# A nanobody and the surface of a K Homology domain

An arginine on one of the target's loops marked this site: the starting nanobody's CDR3 met it with both hydrophobic packing and a salt bridge. The target was a K Homology domain-containing protein from Bilateria. All the structures and binding outcomes here were computed, and none was measured.

Target sequence: MLDITRDRPVKVAVKVAVPVRDHPKFNFVGKLLGPKGNSMKRLQEETMCKMAVLGRGSMRDRKKEEEMRASGDSRYAHLFEDLHVEISTFAAPAEAHARIAYALAEVRRFLVPRN

Starting binder: QVQLVESGGGLVQAGGSLRLSCAASGNLFFILTMGWYRQTPGSQRELVATIKSDFLLSAGNTNYVDSVKGRFTISGDNAKNTVYLQMSSLKPEDTAVYYCNLVKPPFGSGDIEDYWGQGTQVTVSS

A model of the two together, with the target as the first chain:
Amino acid sequence: MLDITRDRPVKVAVKVAVPVRDHPKFNFVGKLLGPKGNSMKRLQEETMCKMAVLGRGSMRDRKKEEEMRASGDSRYAHLFEDLHVEISTFAAPAEAHARIAYALAEVRRFLVPRN
Amino acid sequence: QVQLVESGGGLVQAGGSLRLSCAASGNLFFILTMGWYRQTPGSQRELVATIKSDFLLSAGNTNYVDSVKGRFTISGDNAKNTVYLQMSSLKPEDTAVYYCNLVKPPFGSGDIEDYWGQGTQVTVSS
Repeated sequence: MLDITRDRPVKVAVKVAVPVRDHPKFNFVGKLLGPKGNSMKRLQEETMCKMAVLGRGSMRDRKKEEEMRASGDSRYAHLFEDLHVEISTFAAPAEAHARIAYALAEVRRFLVPRN
Repeated sequence: QVQLVESGGGLVQAGGSLRLSCAASGNLFFILTMGWYRQTPGSQRELVATIKSDFLLSAGNTNYVDSVKGRFTISGDNAKNTVYLQMSSLKPEDTAVYYCNLVKPPFGSGDIEDYWGQGTQVTVSS
């Protein structure tokens, strides 16, 4: 139950699936991050949300990804999930939900291949 | 640049309790997990407990090494970027240097970013 009448900060988070099955040849991770990660940095600054690309397929070195997943190392546990974008923010309730909604709209542009 | 500062170590009698704290500072742009490891001279660093820093304060997923289950509790305070290890029913075998660990998700490179504190000594006397 969310009490929006109080200003106490809450953490609001969502996971957004990356549609790899619908577009198996598209480099979503590359598009989301952009050159040197600059697209992701700008997305986070503009939306006031933290974002990360996680899950199977999130590492550029596929051989290392398989090795780390097989090792059972808890630091790489996210590799057992399907590819997704995790988005979060920490703010007063109404602001937090507004930031998440805006972030979803902006991230969606990267998840729909064009041309 | 992430800095981790551990505190709360010390000397305690067997059966006693200690609470370790690890305060994170610097570029804390998204944390994947935090945790505690321990090490004795001549051995490799051993996992003690981890907590996923998911974006909901109450939804953390914790993991413990079997030897501390039921005695140690890991918890976090996202507003303070701090993780705690409550240690109870301490045994001489728990004597070690305890290190805080922070893991950030892949960013640009595809690899995790992995940070460690300086360590805090816990000594349990019989």

Numbering runs sequentially along each chain, not by an antibody scheme. Each candidate was made by editing the best binder so far, which we'll call the reference.

## The binder's CDR loops

Introducing Thr50His and Leu56Trp into CDR2 was predicted to lower binding. The original residues had only grazed target Ser74 and Lys11, respectively. Larger rings may have fitted poorly, but the candidate could not be placed confidently.

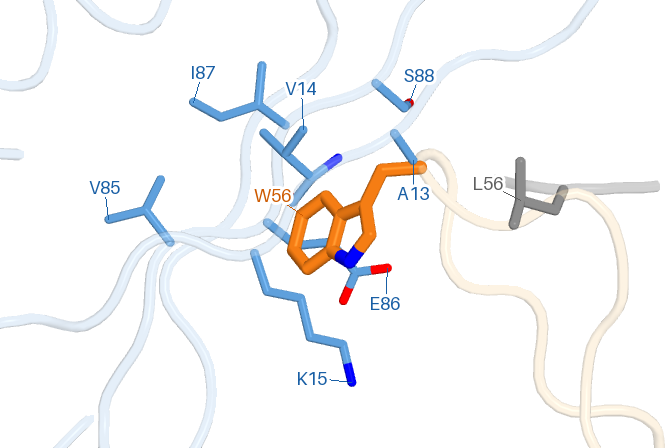
Leu56Trp, overlaid on the earlier pose near target Lys15 and Glu86, with the old side chain gray, the new orange and the target blue. Throughout, dashed lines are the polar contacts of just the one model drawn; some don't hold up in repeat predictions, and the text doesn't count them.

With Phe30Tyr and Gly110Lys, the binder was predicted to be looser than the reference. In CDR1, Phe30 had rested against target Lys50, Met51 and Ala52, while CDR3's Gly110 skirted the target's Ser58 loop. No reliable pose emerged to explain the loss.

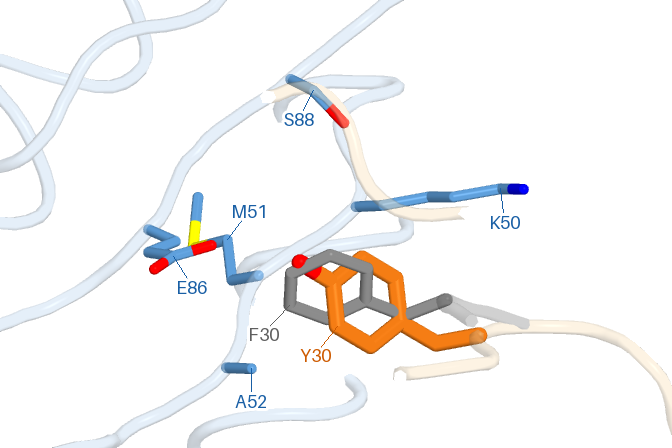
Phe30Tyr beside target Lys50, Met51 and Ala52.

## The target's helices and strands

When Leu56Thr and Phe107Gly were introduced, the modelled complex was tighter, and this became the reference. Binder Thr56 made no lasting contact. In CDR3, a ring lying against target Gly37 gave way to a glycine that brushed target Leu33 and Met40. Shedding bulk may have helped the loop settle, though neither edit was tested alone.

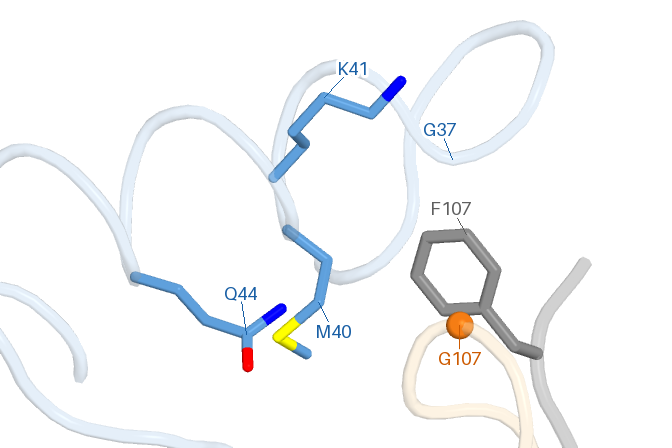
Phe107Gly near target Gly37, Met40 and Lys41.

Bearing Phe30Ile and Ser109Thr, the binder was predicted to bind more strongly, and both edits were kept. The isoleucine retained packing against target Lys50, Met51 and Ala52, though not Glu86, and the threonine made only glancing contacts. Backbone hydrogen bonds appeared from binder Leu28 and Phe29 to target Lys11, and from Phe29 to target Ser88, suggesting a better-seated CDR1.

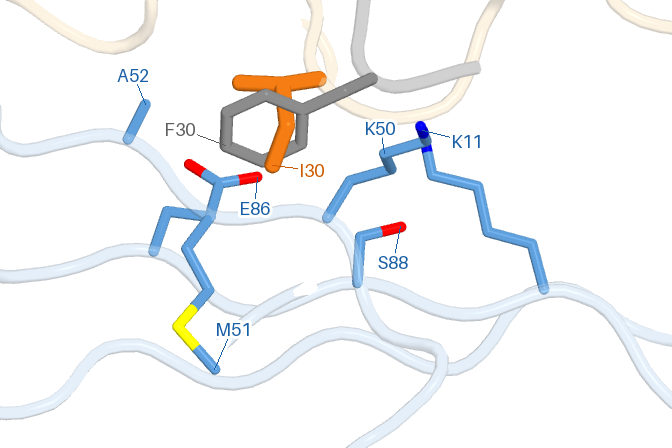
Phe30Ile among target Lys50, Met51, Ala52 and Glu86.

In this binder, Phe55Gly, Pro106Ser and Gly108Leu boosted predicted binding, giving a new reference. Binder position 108 kept its backbone hydrogen bond with target Val53, and its new side chain nestled against target Leu33, Gly37, Met40 and Lys41, a largely nonpolar patch suited to leucine. Binder Thr109 also gained packing against target Leu33, while Asp111 and Asp114 of the binder lost some contacts. The new glycine and serine touched little or nothing, but the credit belonged to the edits as a group.

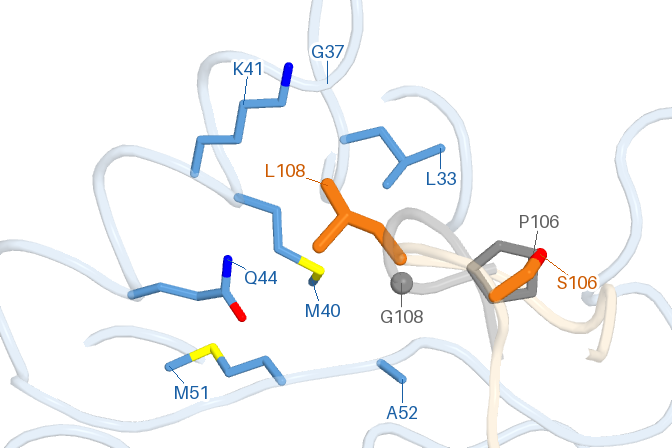
Gly108Leu and Pro106Ser with target Leu33, Gly37, Met40 and Lys41.

## The charged side chains of the site

Introducing Ile30Leu, Thr33Ser and Asp114Tyr lowered predicted binding. The leucine added contacts with target Ala52 and Ser88, but binder Phe29 lost its hydrogen bond to that serine. Binder Ser33 lost a faint contact, and the tyrosine replaced a salt bridge to target Arg75 with packing, perhaps a poor trade beside a positive charge.

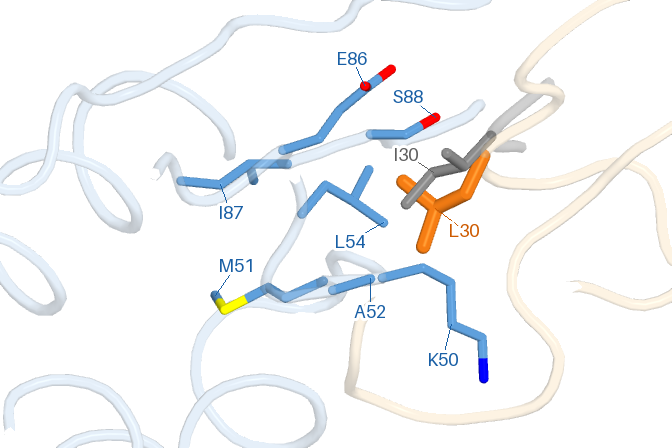
Ile30Leu against target Lys50, Ala52 and Ser88.

With Lys52Arg and Asp54Thr in CDR2, the binder was expected to be looser. The arginine preserved a salt bridge to target Glu81 and leaned on target Ala77, while the threonine, like the aspartate, grazed target Lys15. The cost may have arisen in CDR3, where Gly110 lost its backbone bond to target Ser58 and Ile112 slipped off target Arg75.

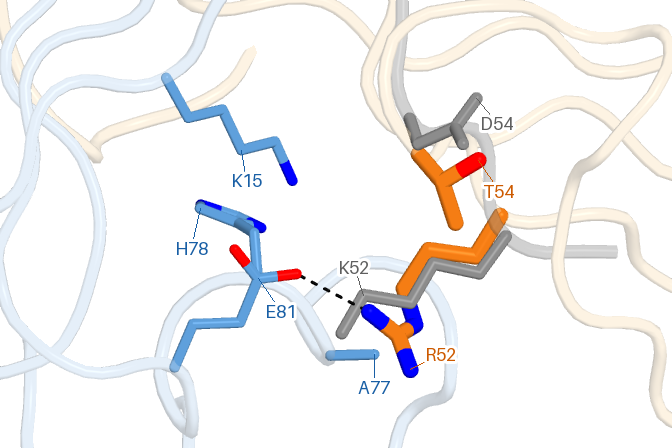
Lys52Arg and Asp54Thr near target Lys15, Ala77 and Glu81.

When Ile30Arg, Gly55Phe and Leu108Arg were introduced, the modelled complex was far weaker. Binder Arg30 hydrogen-bonded to the backbone of target Met51 but packed less, and binder Arg108 abandoned target Leu33, Gly37 and Lys41 for Gln44. The phenylalanine reached target Lys11. Positive charges plausibly suited these nonpolar, lysine-flanked patches poorly.

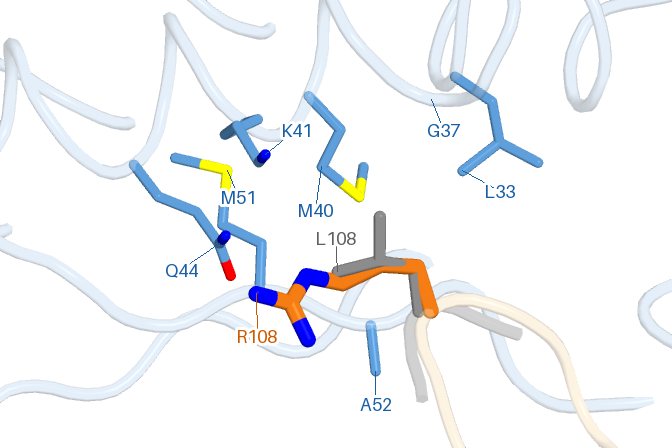
Leu108Arg beside target Leu33, Met40 and Gln44.

## Around target Leu54, His78 and Lys15

Bearing Leu32Pro and Gly110Ala, the binder was predicted to bind far less strongly, with no dependable pose. Binder Leu32 had packed against target Leu54 and His78, and the glycine's backbone had bonded to target Val53, Ser58 and His78. Both edits restricted the backbone, so either could have disturbed this fit.

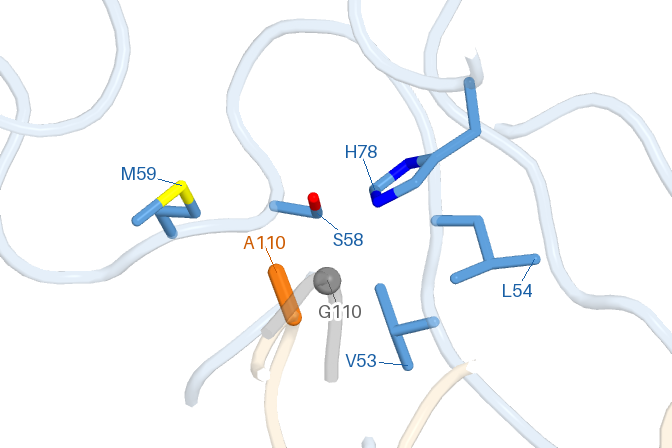
Gly110Ala among target Val53, Ser58 and His78.

Ile31Val and Asp54Thr did not appreciably alter predicted binding, so the reference stayed. Faint contacts with target Lys11 and Lys15 disappeared, apparently at little cost.

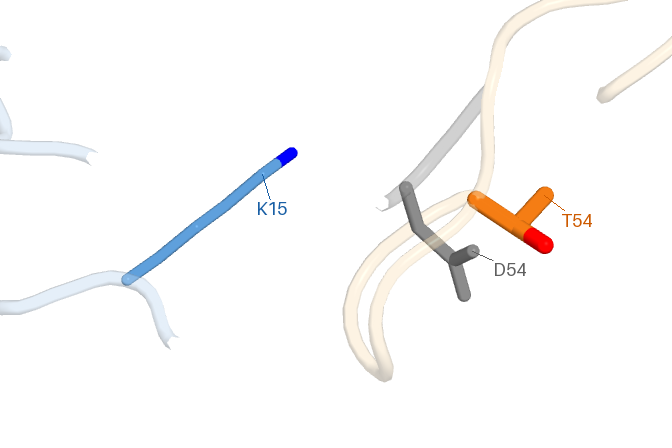
Asp54Thr beside target Lys15.

Introducing Pro105Arg and Leu108Phe into CDR3 lowered predicted binding sharply. The proline had sat against target Ala52 and Leu54, and the leucine against the target's Met40 patch. Charge or bulk may have been unwelcome, but the pose was too uncertain to tell.

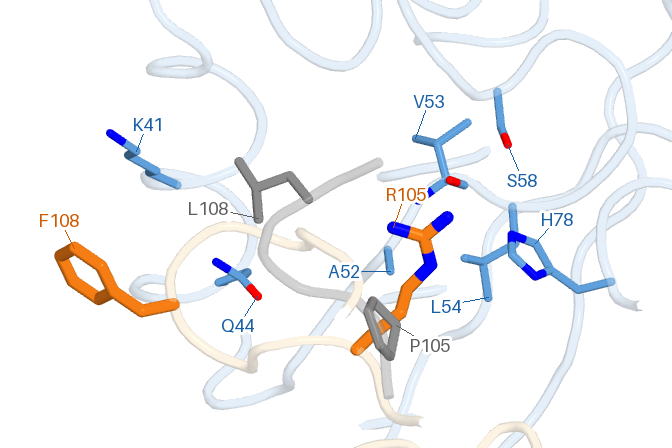
Leu108Phe and Pro105Arg, overlaid on the earlier pose near target Lys41, Ala52 and Leu54.

With Ile31Val and Lys52Arg, computed binding was on par with the reference, which stood. The valine still skimmed target Lys11, and the arginine maintained the charge pairing with target Glu81. Its extra contact with target Ala77 brought no net gain, and binder Leu108 lost touch with target Gly37.

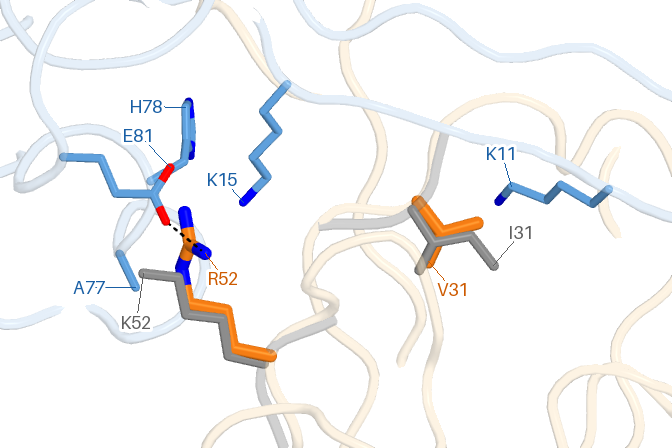
Lys52Arg and Ile31Val with target Lys11, Ala77 and Glu81.

## From the target's Arg75 loop to Leu33

When Asp54Glu and Ile112Asp were introduced, the predicted complex was far weaker and its geometry unresolved. Binder Asp54 had hardly met the target, whereas Ile112 in CDR3 had lain against target Arg75 and Tyr76. Losing that hydrophobic contact seemed the likelier cause, even with an arginine nearby to attract aspartate.

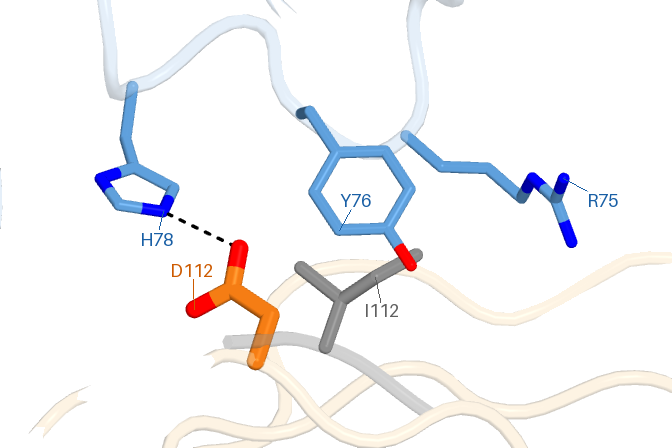
Ile112Asp beside target Arg75, Tyr76 and His78.

Bearing Gly55Phe, Leu108Gly and Thr109Gly, the binder had roughly unchanged predicted strength and was not adopted. The phenylalanine found no stable partner, and CDR3's packing around target Leu33 faded, yet binder Gly108 kept the backbone bond to target Val53. So the leucine, for all its contacts, was dispensable in this combination.

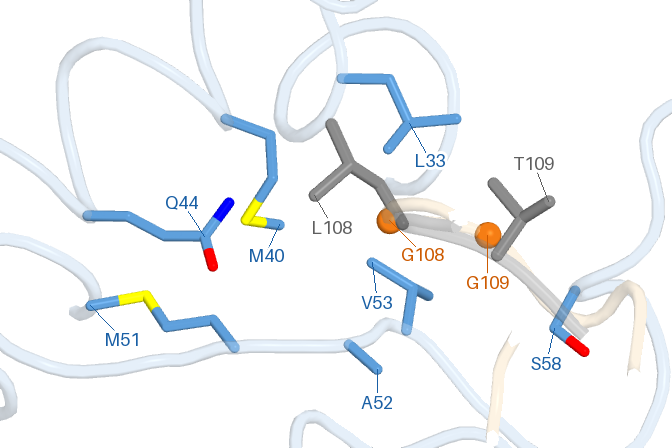
Leu108Gly and Thr109Gly near target Leu33, Met40 and Val53.

Thr33Ser and Lys52Arg made little difference to predicted binding, and the reference remained. The serine gave up a passing contact with target Ser74, while the arginine again held the salt bridge to target Glu81.

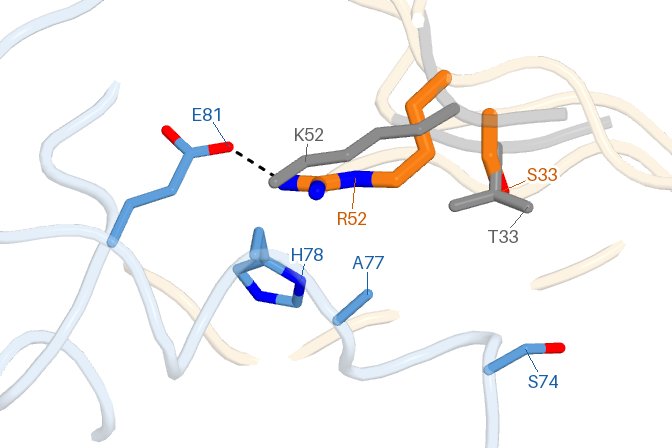
Lys52Arg and Thr33Ser near target Ser74 and Glu81.

Introducing Leu28Phe, Thr109Ile and Ile112Arg greatly lowered predicted binding and left no trustworthy pose. The original residues had supplied, respectively, a backbone bond to target Lys11, packing against target Leu33, and packing against target Arg75 and Tyr76. Repulsion between the arginines was one possible cause.

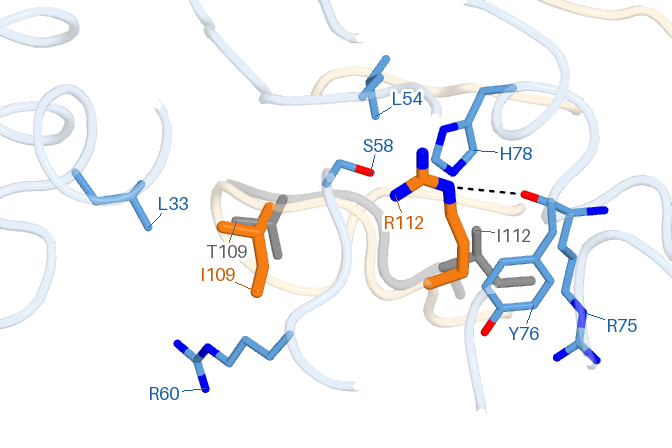
Ile112Arg and Thr109Ile with target Leu33, Arg75 and Tyr76.

## The CDR1 face

With Phe29Tyr, Leu32Trp and Asp54Ser, the binder was predicted to be far looser. The tyrosine made backbone bonds but lost packing against target Thr89 and Phe90, and the serine only brushed target Glu86. The tryptophan, perhaps too large, lost leucine's hold on target Leu54 and His78. Target Arg75 exchanged binder Ile112 for binder Thr33 and Tyr37, suggesting a shifted interface.

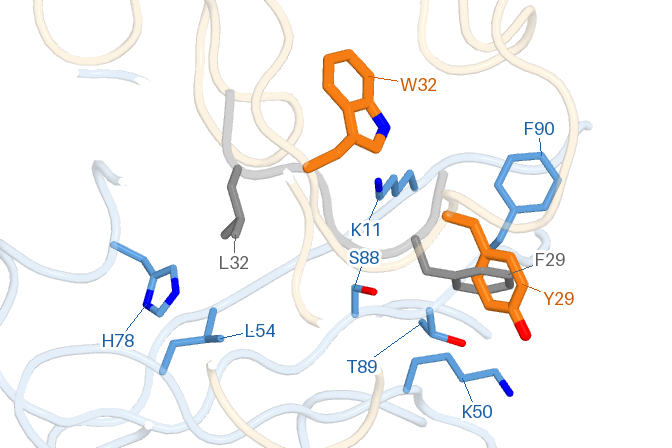
Phe29Tyr and Leu32Trp with target Leu54, His78, Thr89 and Phe90.

## The whole interface

The best design carried Phe30Ile, Phe55Gly, Leu56Thr, Pro106Ser, Phe107Gly, Gly108Leu and Ser109Thr. Its interface was confidently modelled, and its predicted binding was far better than at the start.

Final binder: QVQLVESGGGLVQAGGSLRLSCAASGNLFIILTMGWYRQTPGSQRELVATIKSDGTLSAGNTNYVDSVKGRFTISGDNAKNTVYLQMSSLKPEDTAVYYCNLVKPSGLTGDIEDYWGQGTQVTVSS

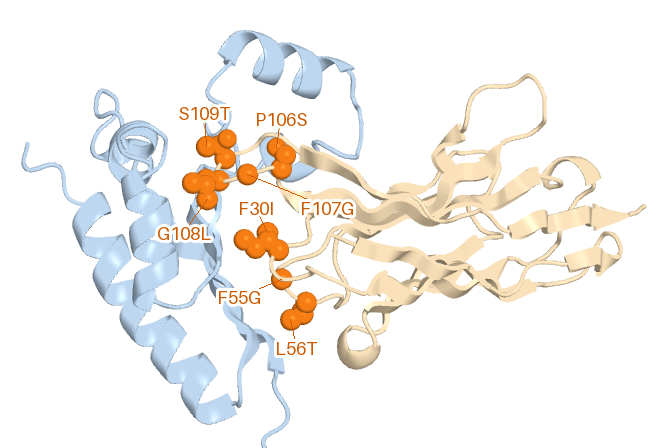
The final complex, with the target pale blue, the binder pale orange and the changed side chains as orange spheres.

So what did this target want? In CDR1, the predictions favored Phe29 and Ile30 against the target's strands, with a modestly sized Leu32 against target Leu54 and His78. In CDR3, they favored nonpolar Pro105 by target Ala52 and Leu54, and backbone hydrogen bonds from position 108 and Gly110 to target Val53. Leucine or, in one combination, glycine served at binder position 108.

Around target Arg75, the favored arrangement combined the binder's hydrophobic Val103 and Ile112 with its acidic Asp114. Binder position 52 supplied a positive charge for target Glu81, with arginine offering no advantage over lysine.

The predictions disfavored binders with charges at 30, 105, 108 or 112, an aromatic ring at 108, proline or tryptophan at 32, or a replacement for Gly110. Because edits always came in groups, each of these preferences remained an inference.